The target was Enhancer of rudimentary homolog from Galdieria: MGFSPVLVLVQWNRNKSSKTFYEYPSLEEALQGLCSWYENQLRQVQPHLVRIRYEANDLLHFLQQLTQLECLLYDSREGKYIPYGKEWIKQRMLGFLTRKANMK

The starting binder was a nanobody, numbered sequentially along its chain: DVQLVESGGGLVQPGGSLRLSCAASESISGIAILAWYRQGPGEQRELVAVILASGNAGYADSVKGRFTISRDNAKNMVYLLMSNLRPEDTAVYYCNRLNERPWGQGTQVTVSS

Structure prediction before any mutation:
């Protein structure tokens, strides 16, 4: 139960039964979740690789190709969720990946 | 200000179908996100399905592929079409804006053999 400030709505493939949502406690965790999903896809295609490496543009193209992708963020000032689309998500993802690359 | 009233619940056999309705007291065309929740016996309320004004939708893993949320802005209605119902779908179902209060009375769905 509990309150989730972020929901990500996604349709993973052309099959309508792939429409789902994921709940996250923060935008950063939602962005990490999308990264983890993409990495899992890569592992399934390349099961013998010990570590998965990819460029930011590879992930951004993956997100662009999804049939549906929306991020719903709770705005406490307005008391409601605000939906954001693919372009917004891609911009936030690029910033997230840049920050991760710089962190030590 | 917007009141949302659920209806259409009932007793159904496993494998059956049921369509829940949610009537709004005023226009829903400006409501960005509408949702269905459910609460089973002794359980906490859970998000089942969500639909945006664009028509994009998302479903909990437990119901995806079986349930369909839709909205009819002209009639100020939100629907939940439930197919291939299972006993674990037994719950009181609620319609609301995403994570907003207050909750309506809900509509009871009972799936029993």
């Amino acid at each position: 139960m509990g309150f989730s400030p972020v929901l990500v709505l996604v349709q993973w493939n052309r099959n309508k039964s792939s429409k789902t949502f994921y709940e996250y406690p923060s935008l950063e965790e939602a962005l990490q979740g999308l990264c983890s999903w993409y990495e899992n896809q890569l592992r399934q295609v390349q099961p013998h690789l010990v570590r998965i490496r990819y460029e930011a543009n590879d992930l951004l193209h993956f997100l662009q190709q999804l049939t549906q992708l929306e991020c719903l963020l709770y705005d406490s000032r307005e008391g409601k969720y605000i939906p954001y689309g693919k372009e917004w998500i891609k911009q936030r993802m690029l910033g997230f990946l840049t920050r991760k690359a710089n962190m030590k | 200000d917007v009141q949302l009233v659920e209806s259409g619940g009932g007793l159904v056999q496993p494998g059956g179908s049921l369509r829940l309705s949610c009537a709004a007291s005023e226009s829903i065309s400006g409501i960005a996100i509408l949702a269905w929740y459910r609460q089973g016996p002794g359980e906490q309320r859970e998000l089942v399905a969500v639909i945006l004004a664009s028509g994009n939708a998302g479903y909990a893993d437990s119901v995806k592929g079986r349930f369909t949320i839709s909205r009819d802005n002209a009639k100020n209605m939100v629907y939940l079409l439930m197919s291939n119902l299972r006993p674990e779908d037994t719950a009181v179902y609620y319609c609301n804006r995403l994570n907003e209060r207050p909750w309506g009375q809900g509509t009871q769905v009972t799936v029993s053999s």

All structures and changes in binding described here were predicted by computation, and none was measured.

The first variant, A57K+G58S in CDR2, was far less likely to bind than the parent sequence, by the model. The backbone of binder A57 had formed a hydrogen bond to target Q68, while G58 had grazed target L9, T20 and F21. No reliable pose emerged for the variant. A serine may have crowded the space beside the glycine, but the two replacements could not be judged separately.

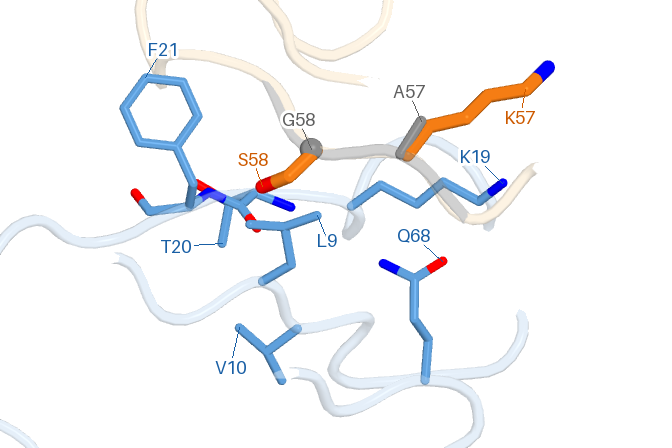
A57K+G58S laid onto the parent's pose near target L9, F21 and Q68, with old side chains gray, new ones orange and target residues blue. In every panel, a dashed line is a polar contact in that particular model; only those that persist from model to model count as bonds in the text.

G58E+E100D lowered the modelled likelihood of binding and left the pose uncertain. Binder E100, in CDR3, had only brushed target G79 and K80, and aspartate preserved its charge. Glutamate at 58 was the more drastic change, introducing bulk and charge beside the target's nonpolar L9 and F21.

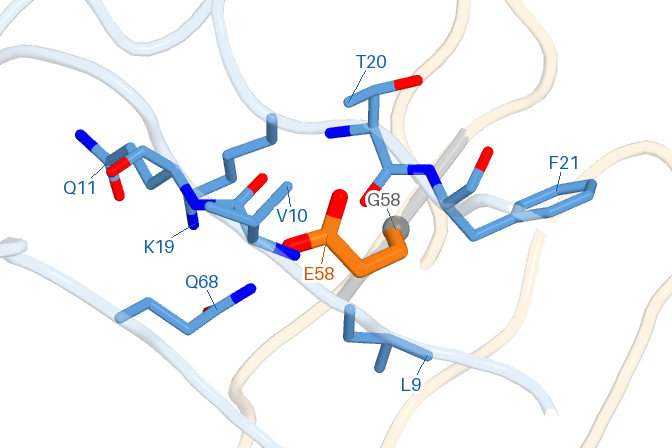
G58E laid onto the parent's pose, with target L9, T20 and F21.

With G30S, in CDR1, the model rated binding about as likely as before. Neither glycine nor serine made lasting contact with the target, and the parent sequence was kept.

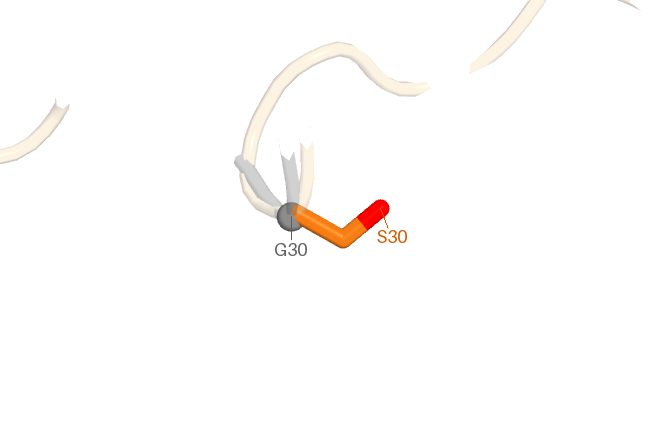
G30S, with no target residue close enough to draw.

L52Y+N56Y, both in CDR2, also left the predicted chance of binding about level. Binder L52 had packed against target L9, E70 and L72, and N56 had rested on Q68 while hydrogen-bonding to E70. The variant docked differently, with Y52 against target E23 and Y56 skimming M1 and G2. The similar outcome therefore did not show that the original site could hold two tyrosines, and neither was adopted.

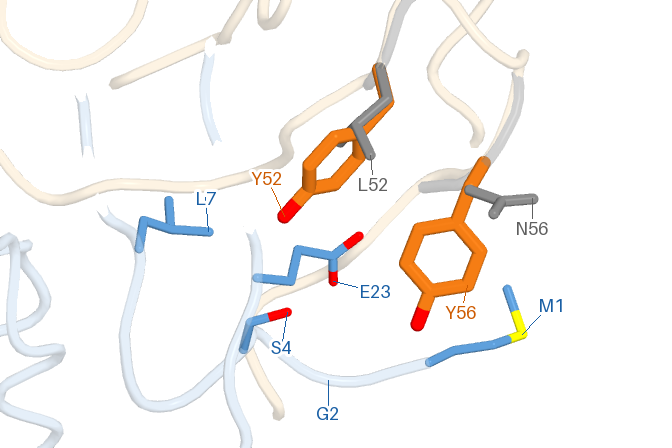
L52Y+N56Y near target M1, G2 and E23, with the old binder laid onto the new pose.

V50I+G58N made the nanobody less likely to bind, by the model. In CDR2, V50 had packed against target L9, which G58 also touched lightly. Both replacements added volume beside the same leucine, and crowding may explain why no dependable pose was found.

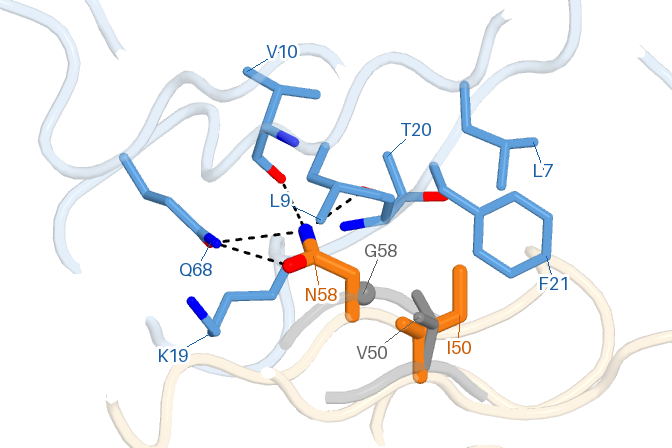
V50I+G58N, with target L7, L9, T20 and F21.

G58E on its own was predicted to be far less likely to bind. The glycine's light contacts with target L9, T20 and F21 gave way to an unresolved pose, so this replacement sufficed to disrupt the modelled complex. Glycine can lie close to a surface and adopt backbone angles that other residues resist, and either property may have mattered.

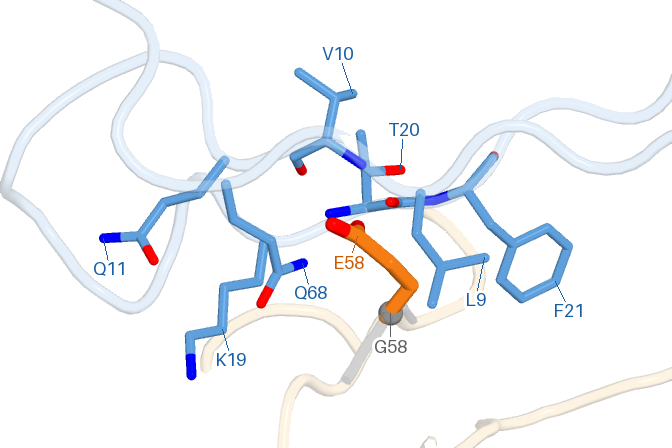
G58E alone, laid onto the parent's pose near target L9, K19 and F21.

For A57L+Y59W, the computed likelihood of binding fell sharply. Binder Y59, in CDR2, had packed against target K19 and used its backbone to hydrogen-bond with T20 and F21, complementing the bond from A57 to Q68. The variant had no convincing pose. Larger side chains on both sides of G58 may have kept this backbone from meeting the target's strands.

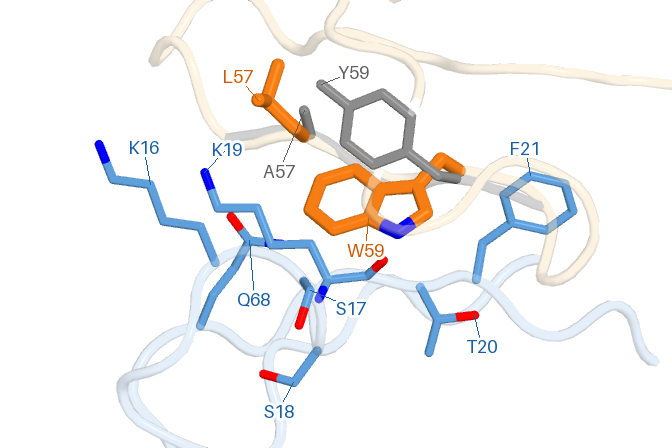
A57L+Y59W laid onto the parent's pose, with target K19, T20, F21 and Q68.

G58R was less likely to bind in the model, and again no pose could be trusted. Since both charges had now fared poorly beside target L9, T20 and F21, lack of room or loss of backbone freedom seemed a better explanation than the sign of the charge.

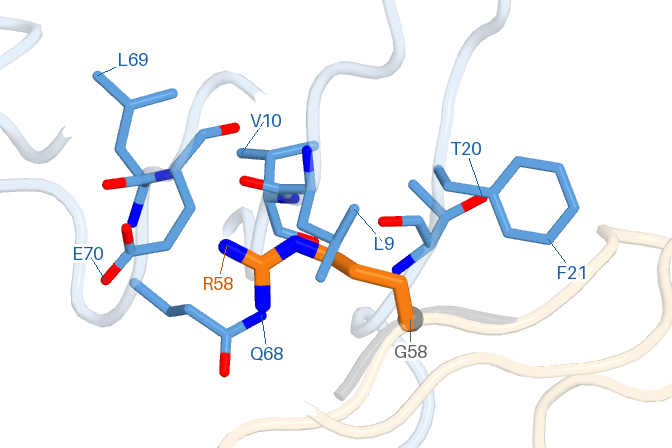
G58R laid onto the parent's pose, with target L9, T20 and F21.

The CDR3 variant L98E+E100D came out far less likely to bind, by the model. Binder L98 had packed against target L7 and Y81, whereas E100 had hardly reached G79 and K80. No secure pose remained. Placing a carboxylate on that hydrophobic patch was plausibly the larger cost, although it was not tested alone.

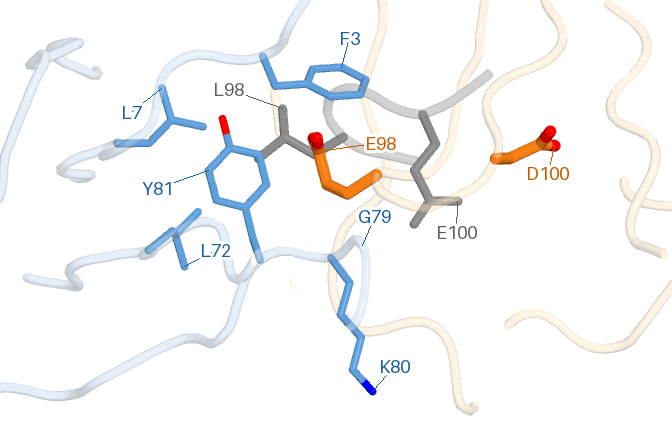
L98E+E100D, with target L7, G79, K80 and Y81.

L52V made predicted binding far more likely, and this variant became the parent sequence. Leucine had packed against target L9, E70 and L72; valine retained the L72 contact, and binder S54 gained a hydrogen bond to target E70. The shorter side chain may have let CDR2 settle so that the serine could reach the carboxylate, a gain that apparently outweighed the lost packing.

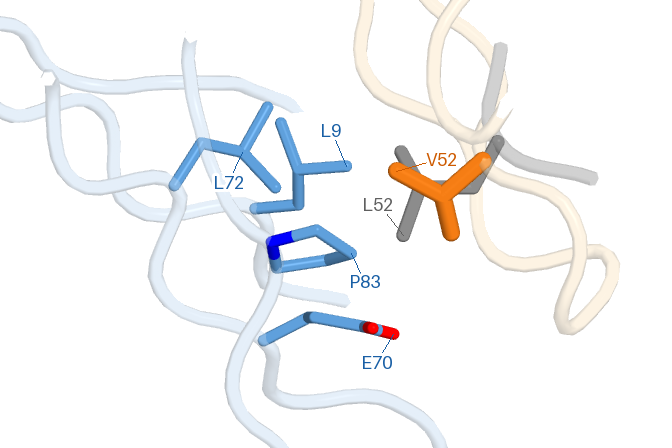
L52V, with target L9, E70, L72 and P83.

A57V made no appreciable difference to the modelled chance of binding and was not retained. Valine preserved the backbone hydrogen bond to target Q68 and added packing against K19. The position thus accepted a small branched side chain, but the extra contact brought no evident benefit.

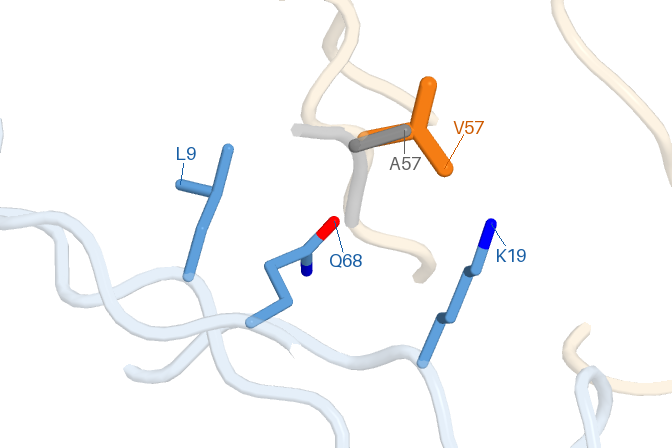
A57V, with target L9, K19 and Q68.

The model judged Y59R+N99L far less likely to bind. Binder R59 kept the backbone bond to target T20 and reached the backbone of K16, but lost the tyrosine's packing on K19. In CDR3, N99 had touched target F3, and leucine extended that contact to Y74 and Y81. Exchanging an aromatic ring for a positive charge near two target lysines may have been costly, though the pair left the cause open.

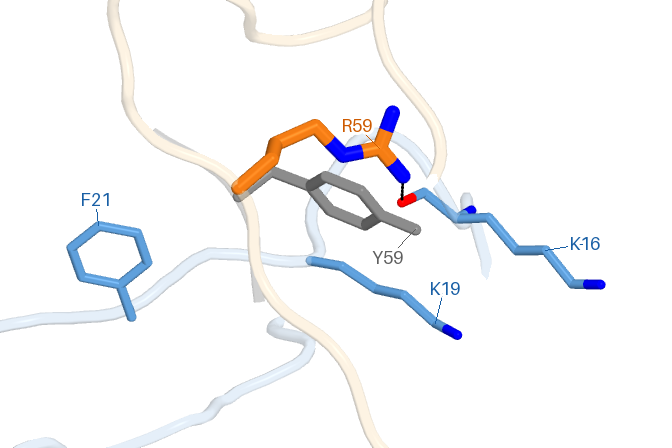
Y59R, with target K16, K19 and F21.

G58Y+N99F likewise brought a steep drop in the predicted likelihood of binding. Where glycine had only grazed the target, Y58 pressed against L9, V10, K19, T20 and F21, and binder position 99 moved from target F3 to Y74 and G79. Binder V50 shifted from target L9 to F21, while A32 and I33 in CDR1 lost their packing on target P83 and Y81, respectively. The new rings appeared to gain local contact by displacing the rest of the interface.

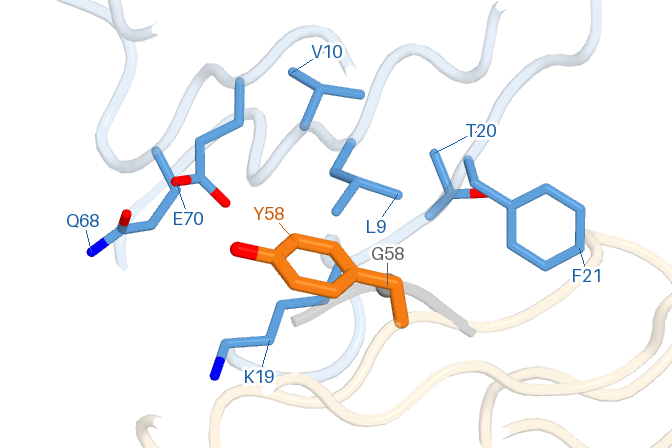
G58Y, with target L9, V10, K19, T20 and F21.

With N56L, the binder became less likely to bind, by the model. Leucine packed against target Q68 and E70 but could not replace the asparagine's hydrogen bond to E70, and the bond from binder S54 disappeared too. In this pose, the target's carboxylate seemed to prefer polar partners to a hydrocarbon neighbour.

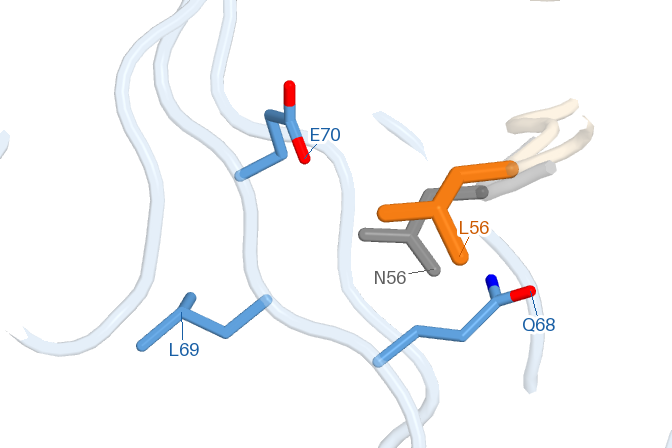
N56L, with target Q68, L69 and E70.

N99Y left the computed prospect of binding essentially unchanged, so asparagine stayed. Tyrosine exchanged the contact with target F3 for packing on M1 and Y81 and a hydrogen bond to E23. This CDR3 position could evidently accommodate a ring, so size at 99 alone was an unlikely explanation for the earlier losses.

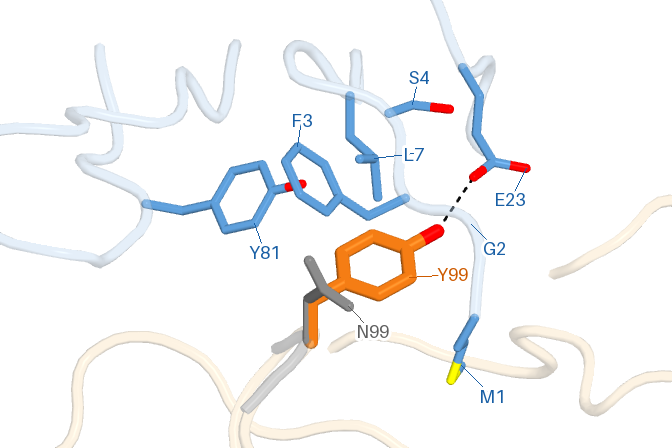
N99Y, with target M1, F3, E23 and Y81.

G30S+A53S was more likely to bind, by the model, and both replacements entered the parent sequence. Neither the CDR1 nor the CDR2 position held a steady contact with the target before or after, so the contacts did not explain the gain. G30S had been neutral on the starting sequence, but A53S was never tried alone and could not be given sole credit.

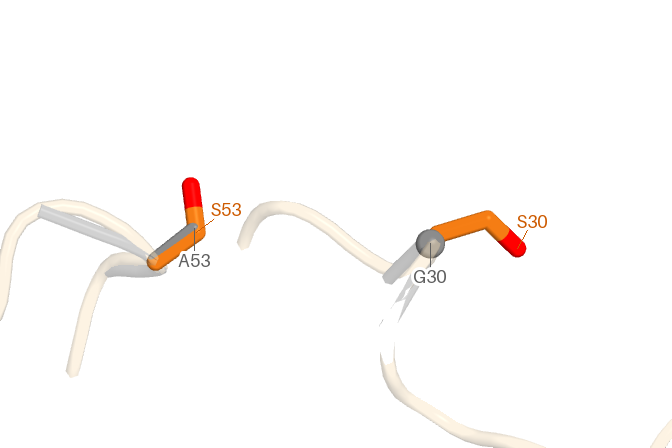
G30S+A53S, with no target residue close enough to draw.

A57V+L98M reduced the predicted likelihood of binding and was set aside. Binder V57 again kept the bond to target Q68 and touched K19, and M98 packed against target L7 and Y81 as leucine had. Elsewhere, binder V52 lost contact with target P83, and framework K64 replaced D61 as a hydrogen-bond partner of target T20. The earlier neutrality of A57V cast suspicion on the more flexible methionine, although the parent sequence had since changed.

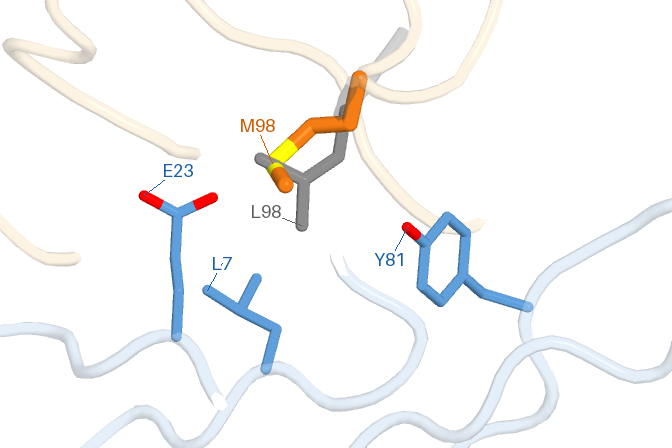
L98M near target L7, E23 and Y81, with the old binder laid onto the new pose.

The best design carried G30S+L52V+A53S, had a confidently modelled interface and was predicted to be far more likely to bind than the start: DVQLVESGGGLVQPGGSLRLSCAASESISSIAILAWYRQGPGEQRELVAVIVSSGNAGYADSVKGRFTISRDNAKNMVYLLMSNLRPEDTAVYYCNRLNERPWGQGTQVTVSS

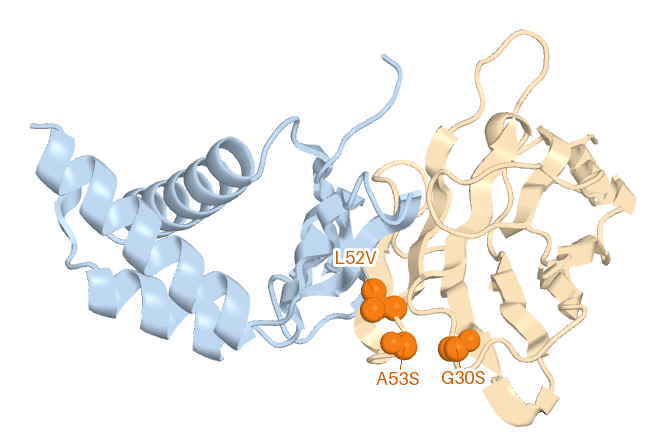
The whole final complex, with the target pale blue, the binder pale orange and side chains that differ from the start shown as orange spheres.

For this target, the predictions favored a compact CDR2 lying close against the strands. They preferred valine to leucine at binder position 52, beside target L72, and polar S54 and N56 as partners for target E70. They favored glycine at 58, alanine or valine at 57 with its backbone bonded to target Q68, and tyrosine at 59 against target K19.

Around this segment, the favored design kept nonpolar packing: binder A32 on target P83, I33 on L72 and Y81, V50 on L9, L47 and A60 on F21, and L98 on L7 and Y81. Binder D61 added a hydrogen bond to target T20, and position 99 accepted asparagine or tyrosine. The predictions argued against replacing G58 or removing the hydrogen-bond donor at 56 and, on the weaker evidence of paired replacements, against changing Y59 or L98. Added contacts alone did not make predicted binding more likely.